# Substitutions in a minibinder against a Lactobacillaceae toxin

Target, a Lactobacillaceae toxin or one domain of it: MGWGREAEVKQVIALVKSNREKWRMSHRRKNMAAMVTLGIDRDEILNEIYAKITWLDYVSGPENDNHTPPIPGPIWVFGLNLEDVECYLKFQIKNENIIFWISVHPAEHALVYPYKR

Starting binder, 73 residues: SEEEEIKLLKKLGGYTEEELRYYRKIMSLFSEKKAYERMLAEGVGLSPEEIRKLIEEVEEKLRKVVKEMMASQ

Folding the sequences together gives this model.
């Protein structure tokens, strides 16, 4: 691609936001615990992400994961304040532009945002 | 629908029947909390103090469910 990573991040977040009806969130225990910590349910979390997230919230990715079993497709990491709590957001774009939110929970360490001032 | 959503989520990431039971319990409690919050906002039913107490009780139940879930690995 003749663009930089910045252009790629803008493109991916635009794709993510244009496919809101295809967002799905993993029911892993950490994500369920996050709903209680934040005081809002899954749908409210996803709505707040949709309302607030921009390319400036980018943290890292795309990353190809070598874990066992391998996770197909690139992994993207963003950060966002949800209910005034800085949260770690991780997603994959699956086949047919399904946006699978693997992690949505409070960050364990302060996140670094390469494009924020 | 919820059932169609759960089928898709199992296909995408997989999770145990135990995780599904915790998910359903947590969502049921959030539904109850949201009903009380609506009553409070509309000024109907019980007094505001009684409704706030119900909300606190649901929030405590939510915390207990999460504690149990995290302990039951």
């Amino acid at each position: 691609m003749g663009w930089g990573r910045e252009a790629e991040v803008k493109q991916v977040i635009a794709l993510v936001k244009s496919n809101r009806e295809k967002w799905r969130m993993s029911h892993r225990r950490k994500n369920m615990a996050a709903m209680v910590t934040l005081g809002i349910d899954r749908d409210e979390i996803l709505n707040e992400i949709y309302a607030k997230i921009t390319w400036l919230d980018y943290v890292s990715g795309p990353e190809n994961d070598n874990h066992t079993p391998p996770i197909p497709g690139p992994i993207w990491v963003f950060g966002l304040n949800l209910e005034d709590v800085e949260c770690y957001l991780k997603f994959q774009i699956k086949n047919e532009n399904i946006i699978f939110w693997i992690s949505v929970h409070p960050a364990e360490h302060a996140l670094v945002y390469p494009y924020k001032r | 629908s919820e059932e169609e959503e759960i089928k898709l989520l199992k296909k995408l990431g997989g999770y145990t029947e135990e995780e599904l039971r915790y998910y359903r319990k947590i969502m049921s409690l959030f539904s109850e909390k949201k009903a009380y919050e609506r009553m409070l906002a509309e000024g109907v039913g019980l007094s505001p103090e009684e409704i706030r107490k119900l909300i606190e009780e649901v929030e405590e139940k939510l915390r207990k469910v999460v504690k149990e879930m995290m302990a039951s690995q």

The binder's three helices face a target site combining strand residues (R24, K94, I98, F100), helical residues (R29, M32, A33, M35, V36, R42) and loops (H27, G39 to D41).

All structures and effects here are computed predictions about the interface, not measurements. Each round makes substitutions in the template, the best binder so far, and is compared with it.

## Round 1: Y15→V

Problem: What does Y15→V do in the binder's first loop?

Solution: The predicted effect is positive, and this becomes the template. Valine rests against target H27, as tyrosine did. Binder L8 gains target I98, while binder E19 loses its salt bridge to target R29. A compact side chain may suit this loop, but the contacts leave the gain unexplained.

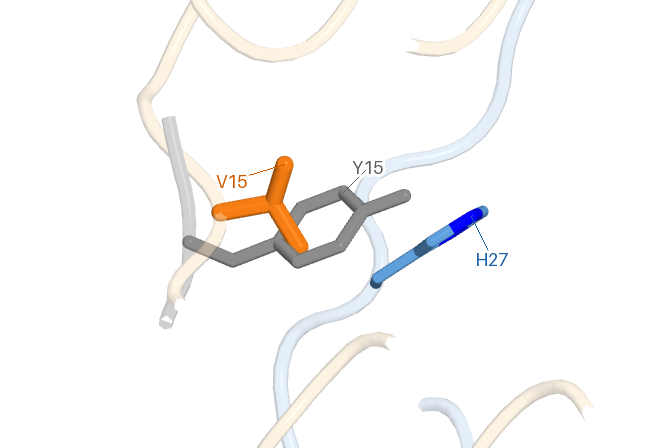
Y15→V beside target H27, with the old side chain gray, the new one orange and target residues blue. In every panel, a dashed line is a polar contact in that particular model; the text follows the consensus of the predictions, so the two can differ.

## Round 2: V44→I

Problem: Does V44→I, in a binder loop, matter?

Solution: The predicted effect is neutral, so the template stays. Neither side chain makes lasting contact with the target.

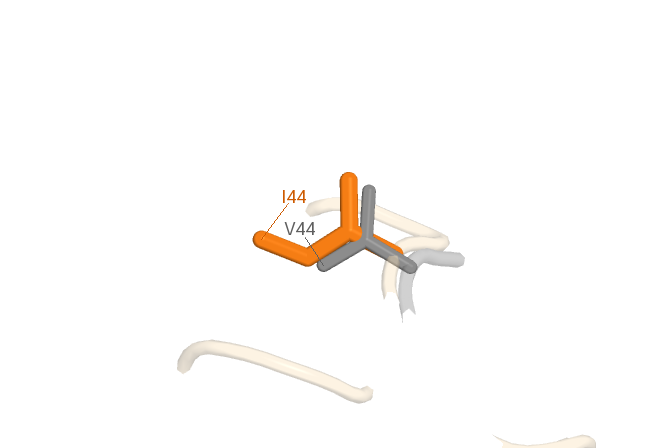
V44→I, with no target residue near enough to draw.

## Round 3: E5→Q/I26→M/F30→Q

Problem: How does E5→Q/I26→M/F30→Q fare in helices 1 and 2?

Solution: It has a negative predicted effect and is dropped. Binder F30 lay across target M35, V36, G39, I40 and D41, whereas glutamine reaches only D41. Position 5 trades a salt bridge with target R42 for packing on R24, and position 26 still meets target M32. Lost hydrophobic coverage is a plausible cause, though not an isolated one.

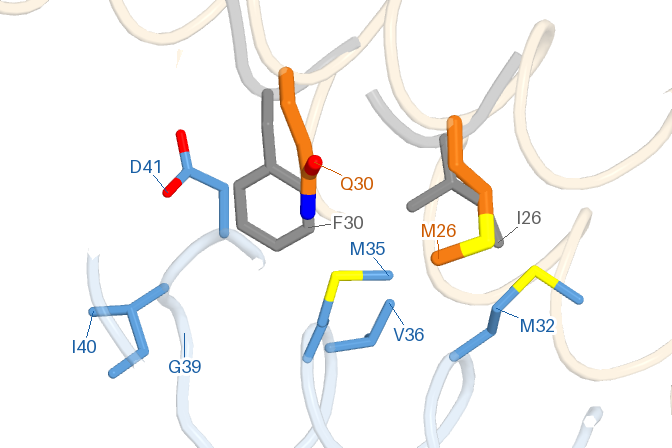
F30→Q and I26→M with target M32, M35, V36 and G39 to D41.

## Round 4: K53→R

Problem: What follows from K53→R in helix 3?

Solution: The prediction is essentially unchanged, as is the template. Both side chains are positively charged, and neither steadily engages the target.

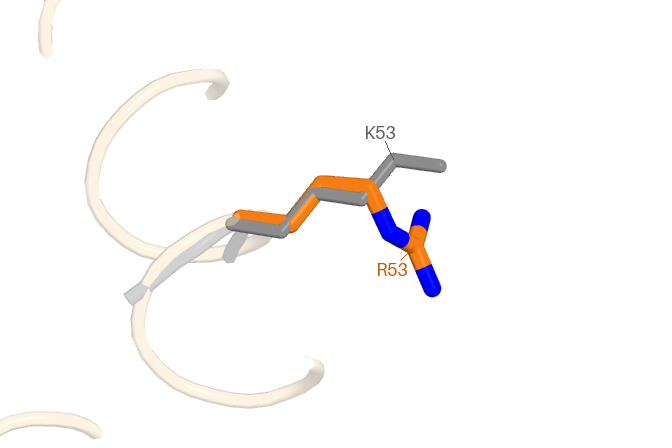
K53→R, with no target residue within drawing range.

## Round 5: G13→Y/V66→A/M69→L

Problem: What comes of G13→Y/V66→A/M69→L, in the first loop and helix 3?

Solution: The predicted effect is negative, and the template stands. Tyrosine adds a hydrogen bond to target Q92 and leans on F100, but binder L12 loses target K94 and F100, perhaps crowded out. Alanine at 66 keeps target V36 but gives up A33. Leucine at 69 preserves methionine's contacts.

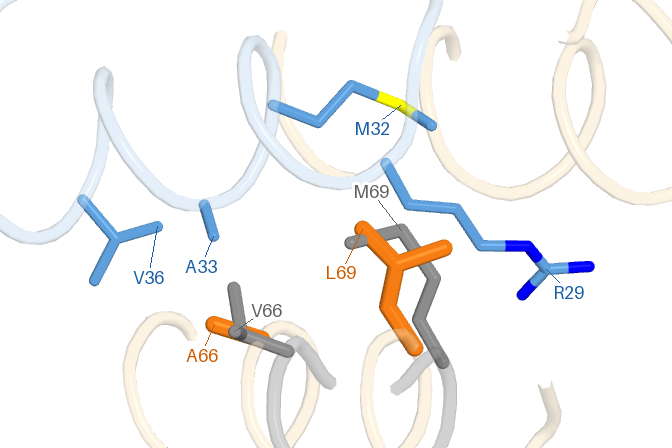
V66→A and M69→L with target R29, M32, A33 and V36.

## Round 6: L12→W/L62→A/V66→F

Problem: Where does L12→W/L62→A/V66→F, in helices 1 and 3, lead?

Solution: The set is discarded, its predicted effect being negative. Tryptophan adds target I98 to leucine's partners, K94 and F100, but binder L8 loses target I98 and R24. Alanine at 62 only grazes target V36, and the larger F66 finds no new partner. Any of the three could be responsible.

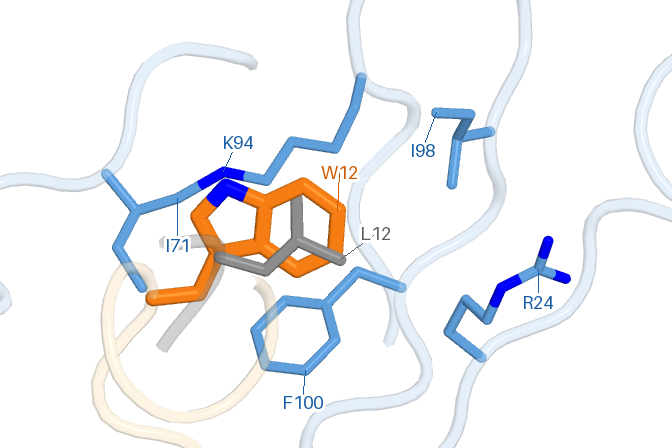
L12→W with target R24, I71, K94, I98 and F100.

## Round 7: G13→I/Y23→K/M69→L

Problem: How does the binder respond to G13→I/Y23→K/M69→L?

Solution: The predicted effect is strongly negative, and nothing is kept. No reliable complex emerges, so new contacts are unknown. Binder Y23 lay against target H27, M32 and M35 and hydrogen-bonded to R42. Lysine removes that ring and may bring like charges together, though the other substitutions could contribute.

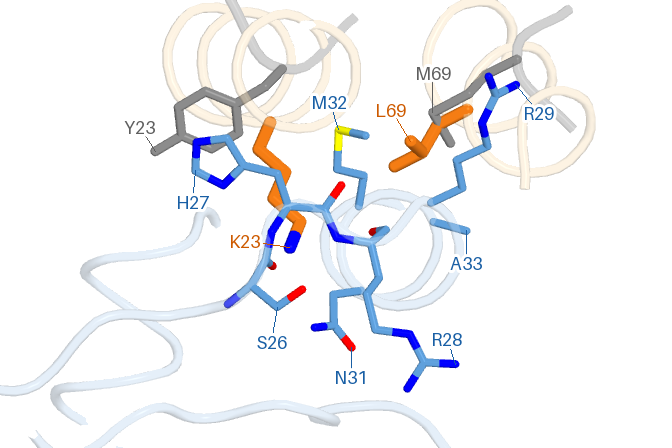
Y23→K and M69→L, overlaid on the earlier design's pose, near target S26 to R29 and N31 to A33.

## Round 8: L62→W

Problem: What does L62→W do in helix 3?

Solution: Its predicted effect is negative, leaving the template in place. Tryptophan keeps target V36 and adds G39. However, binder F30 loses V36, and hydrogen bonds from binder K33 to the target G39 backbone and from binder Y23 to target R42 disappear. The bulky ring probably disturbs its neighbours' fit.

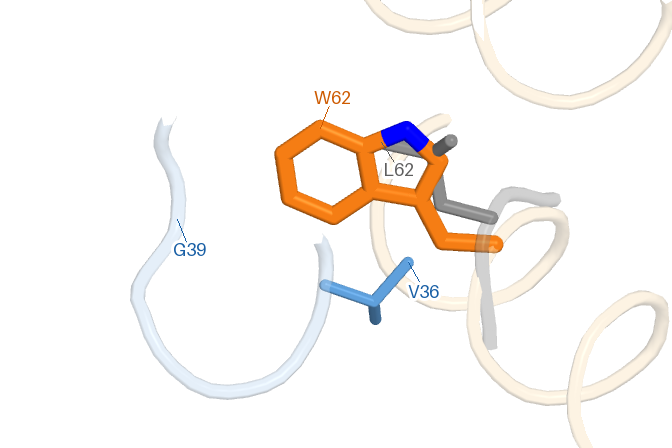
L62→W beside target V36 and G39.

## Round 9: R63→K

Problem: Does R63→K, in helix 3, make a difference?

Solution: The template is retained after a neutral predicted effect. Both side chains merely brush target V36, and the charge is conserved.

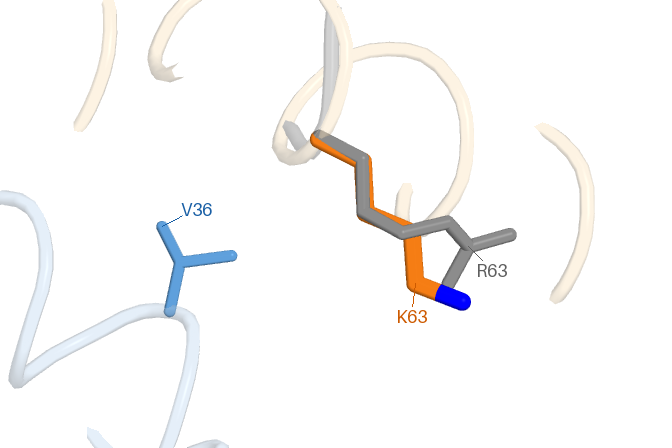
R63→K near target V36.

## Round 10: M27→F/F30→Y/M69→K

Problem: What happens with M27→F/F30→Y/M69→K in helices 2 and 3?

Solution: A strongly negative predicted effect rules it out, and the model cannot place the binder with confidence. Binder M27 met target M35 and D41, next to F30, so a new ring and hydroxyl might crowd that patch. Lysine at 69 might repel target R29, which methionine touched. These possibilities cannot be separated.

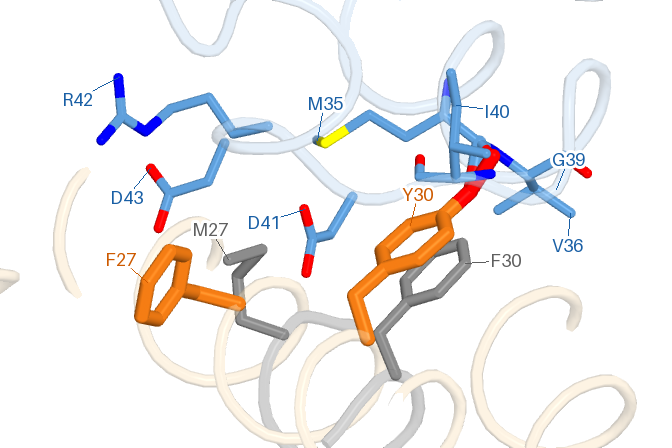
M27→F and F30→Y with target M35, V36 and G39 to D43.

## Round 11: L62→I

Problem: How does L62→I compare with the template?

Solution: The predicted effect is negative, so leucine stays. Isoleucine scarcely reaches target V36, and binder F30 also loses that contact. The two side chains are isomers, so together with the alanine and tryptophan results this suggests that shape matters here, beyond hydrophobicity.

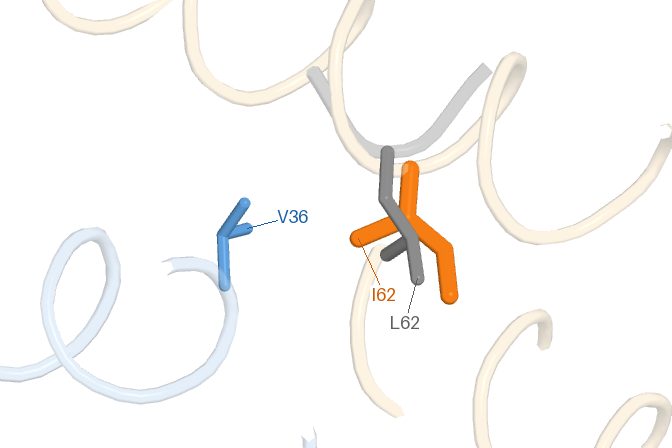
L62→I beside target V36.

## Round 12: E5→D/Y23→W/M69→A

Problem: What does E5→D/Y23→W/M69→A do across the three helices?

Solution: The predicted effect is positive, and all three enter the template. Tryptophan loses tyrosine's hydrogen bond but spreads over target M25, H27, N31, M32, M35 and R42. Aspartate shifts position 5's salt bridge from target R42 to R24. Alanine gives up packing on target R29 and M32 but keeps its backbone hydrogen bond to R29, while binder E19 regains its salt bridge there. The broader ring is an attractive explanation, but no substitution is tested alone.

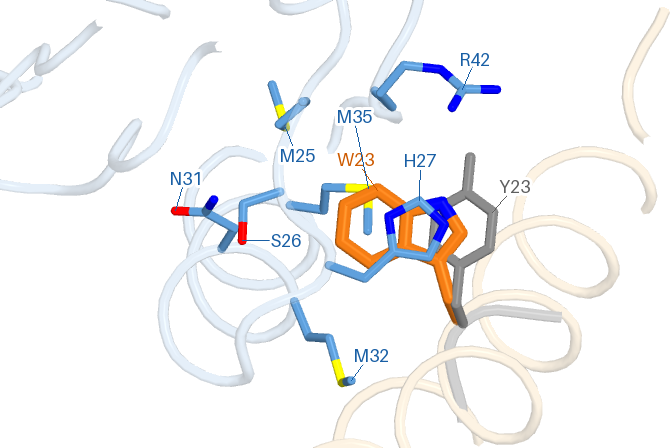
Y23→W with target M25 to H27, N31, M32, M35 and R42.

## Round 13: L9→E

Problem: What is the effect of L9→E in helix 1?

Solution: It is negative in the prediction, and leucine is kept. Leucine sat against target R24 and F100. Glutamate keeps F100 and hydrogen-bonds to target S26 and H27, but the backbone hydrogen bond between binder G14 and target H27 goes. The new bonds may not repay the cost of partly burying a charge.

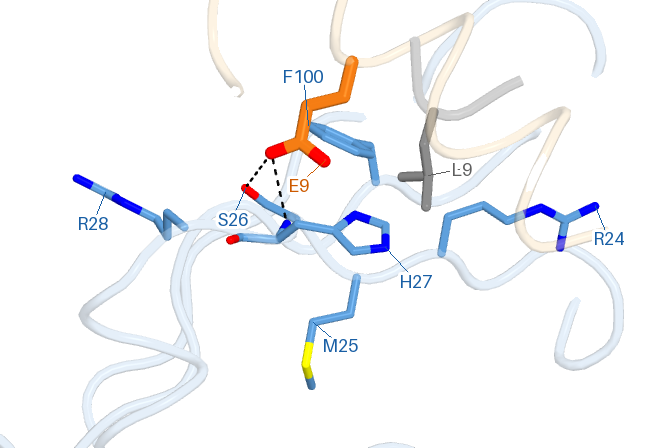
L9→E with target R24 to R28 and F100.

## Round 14: L12→V/V15→N/F30→Q

Problem: How does L12→V/V15→N/F30→Q turn out?

Solution: The predicted effect is strongly negative, so the template holds. Valine at 12 keeps target K94 and F100, and asparagine adds a hydrogen bond to the target H27 backbone. Glutamine at 30 again touches only target D41, abandoning M35, G39 and I40. This repeat casts suspicion on the missing ring without proving it responsible.

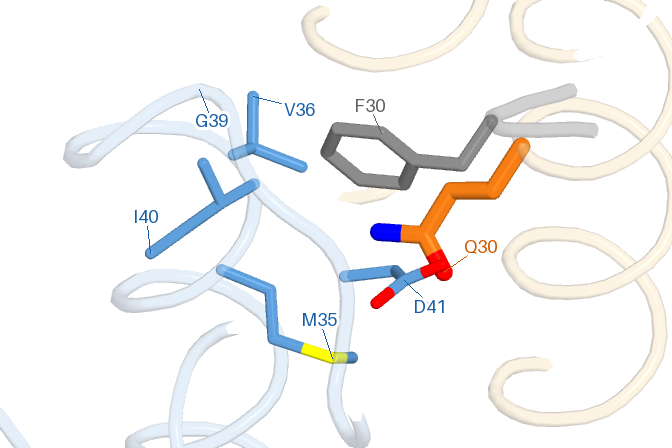
F30→Q with target M35, V36 and G39 to D41.

## Round 15: E19→L/V66→L/A69→Q

Problem: What results from E19→L/V66→L/A69→Q in helices 2 and 3?

Solution: The set is rejected for a strongly negative predicted effect, with no dependable bound arrangement to inspect. Leucine cannot reproduce binder E19's salt bridge to target R29. The larger residues at 66 and 69 might also fit poorly against target A33, V36 and R29, but the cause remains open.

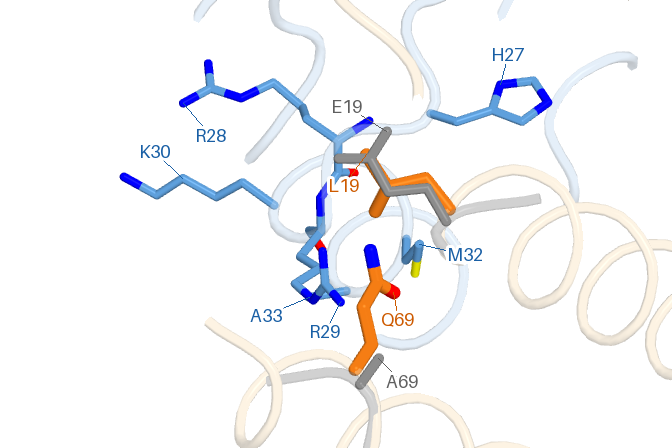
E19→L and A69→Q, overlaid on the earlier design's pose, near target H27 to K30, M32 and A33.

## Round 16: D5→Y/V15→T/R63→G

Problem: What does D5→Y/V15→T/R63→G change?

Solution: The predicted effect is about neutral, and the template stays. Tyrosine replaces the salt bridge to target R24 with hydrogen bonds involving R24 and the target M25 backbone, and also lies against R42. Threonine, close to valine in shape, keeps target H27 and adds a hydrogen bond to it. Position 63 remains marginal. Gains and losses may cancel.

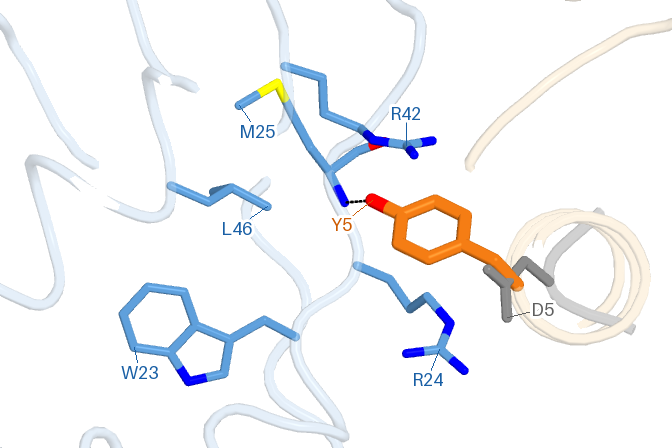
D5→Y with the target's W23, R24, M25, R42 and L46.

## The final design

The best design comes from round 12, carries E5→D/Y15→V/Y23→W/M69→A, and has a confidently modelled interface predicted to be far better than the starting one: SEEEDIKLLKKLGGVTEEELRYWRKIMSLFSEKKAYERMLAEGVGLSPEEIRKLIEEVEEKLRKVVKEAMASQ

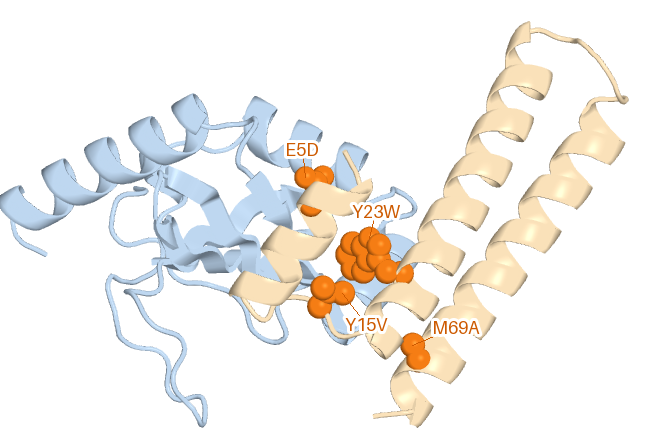
The final complex, with the target pale blue, the binder pale orange and side chains that differ from the start as orange spheres.

## What this target wants

The predictions favor a hydrophobic centre on the target's helical face. Binder W23 and F30 provide broad rings over target M32, M35 and the G39 to D41 loop, supported by binder Y22, I26 and M27. Leucine at 62 and valine at 66 cover target V36.

On the strand side, they favor leucines at binder 9 and 12 against target F100, then glycine at 13 and a compact residue at 15 near target H27. At the edges, binder E18 and E19 pair with target R29, and binder K34 with target D41. Binder D5 pairs with target R24, though that salt bridge appears replaceable, and alanine suffices at 69. Positions 44, 53 and 63 tolerate the substitutions tried.

The clearest things to avoid, in the predictions, are glutamate at binder 9 and tryptophan or isoleucine at 62. Lysine at 23, polar groups at 30, bulk at 13 and changes at 66 are also suspect, but appear only in combinations.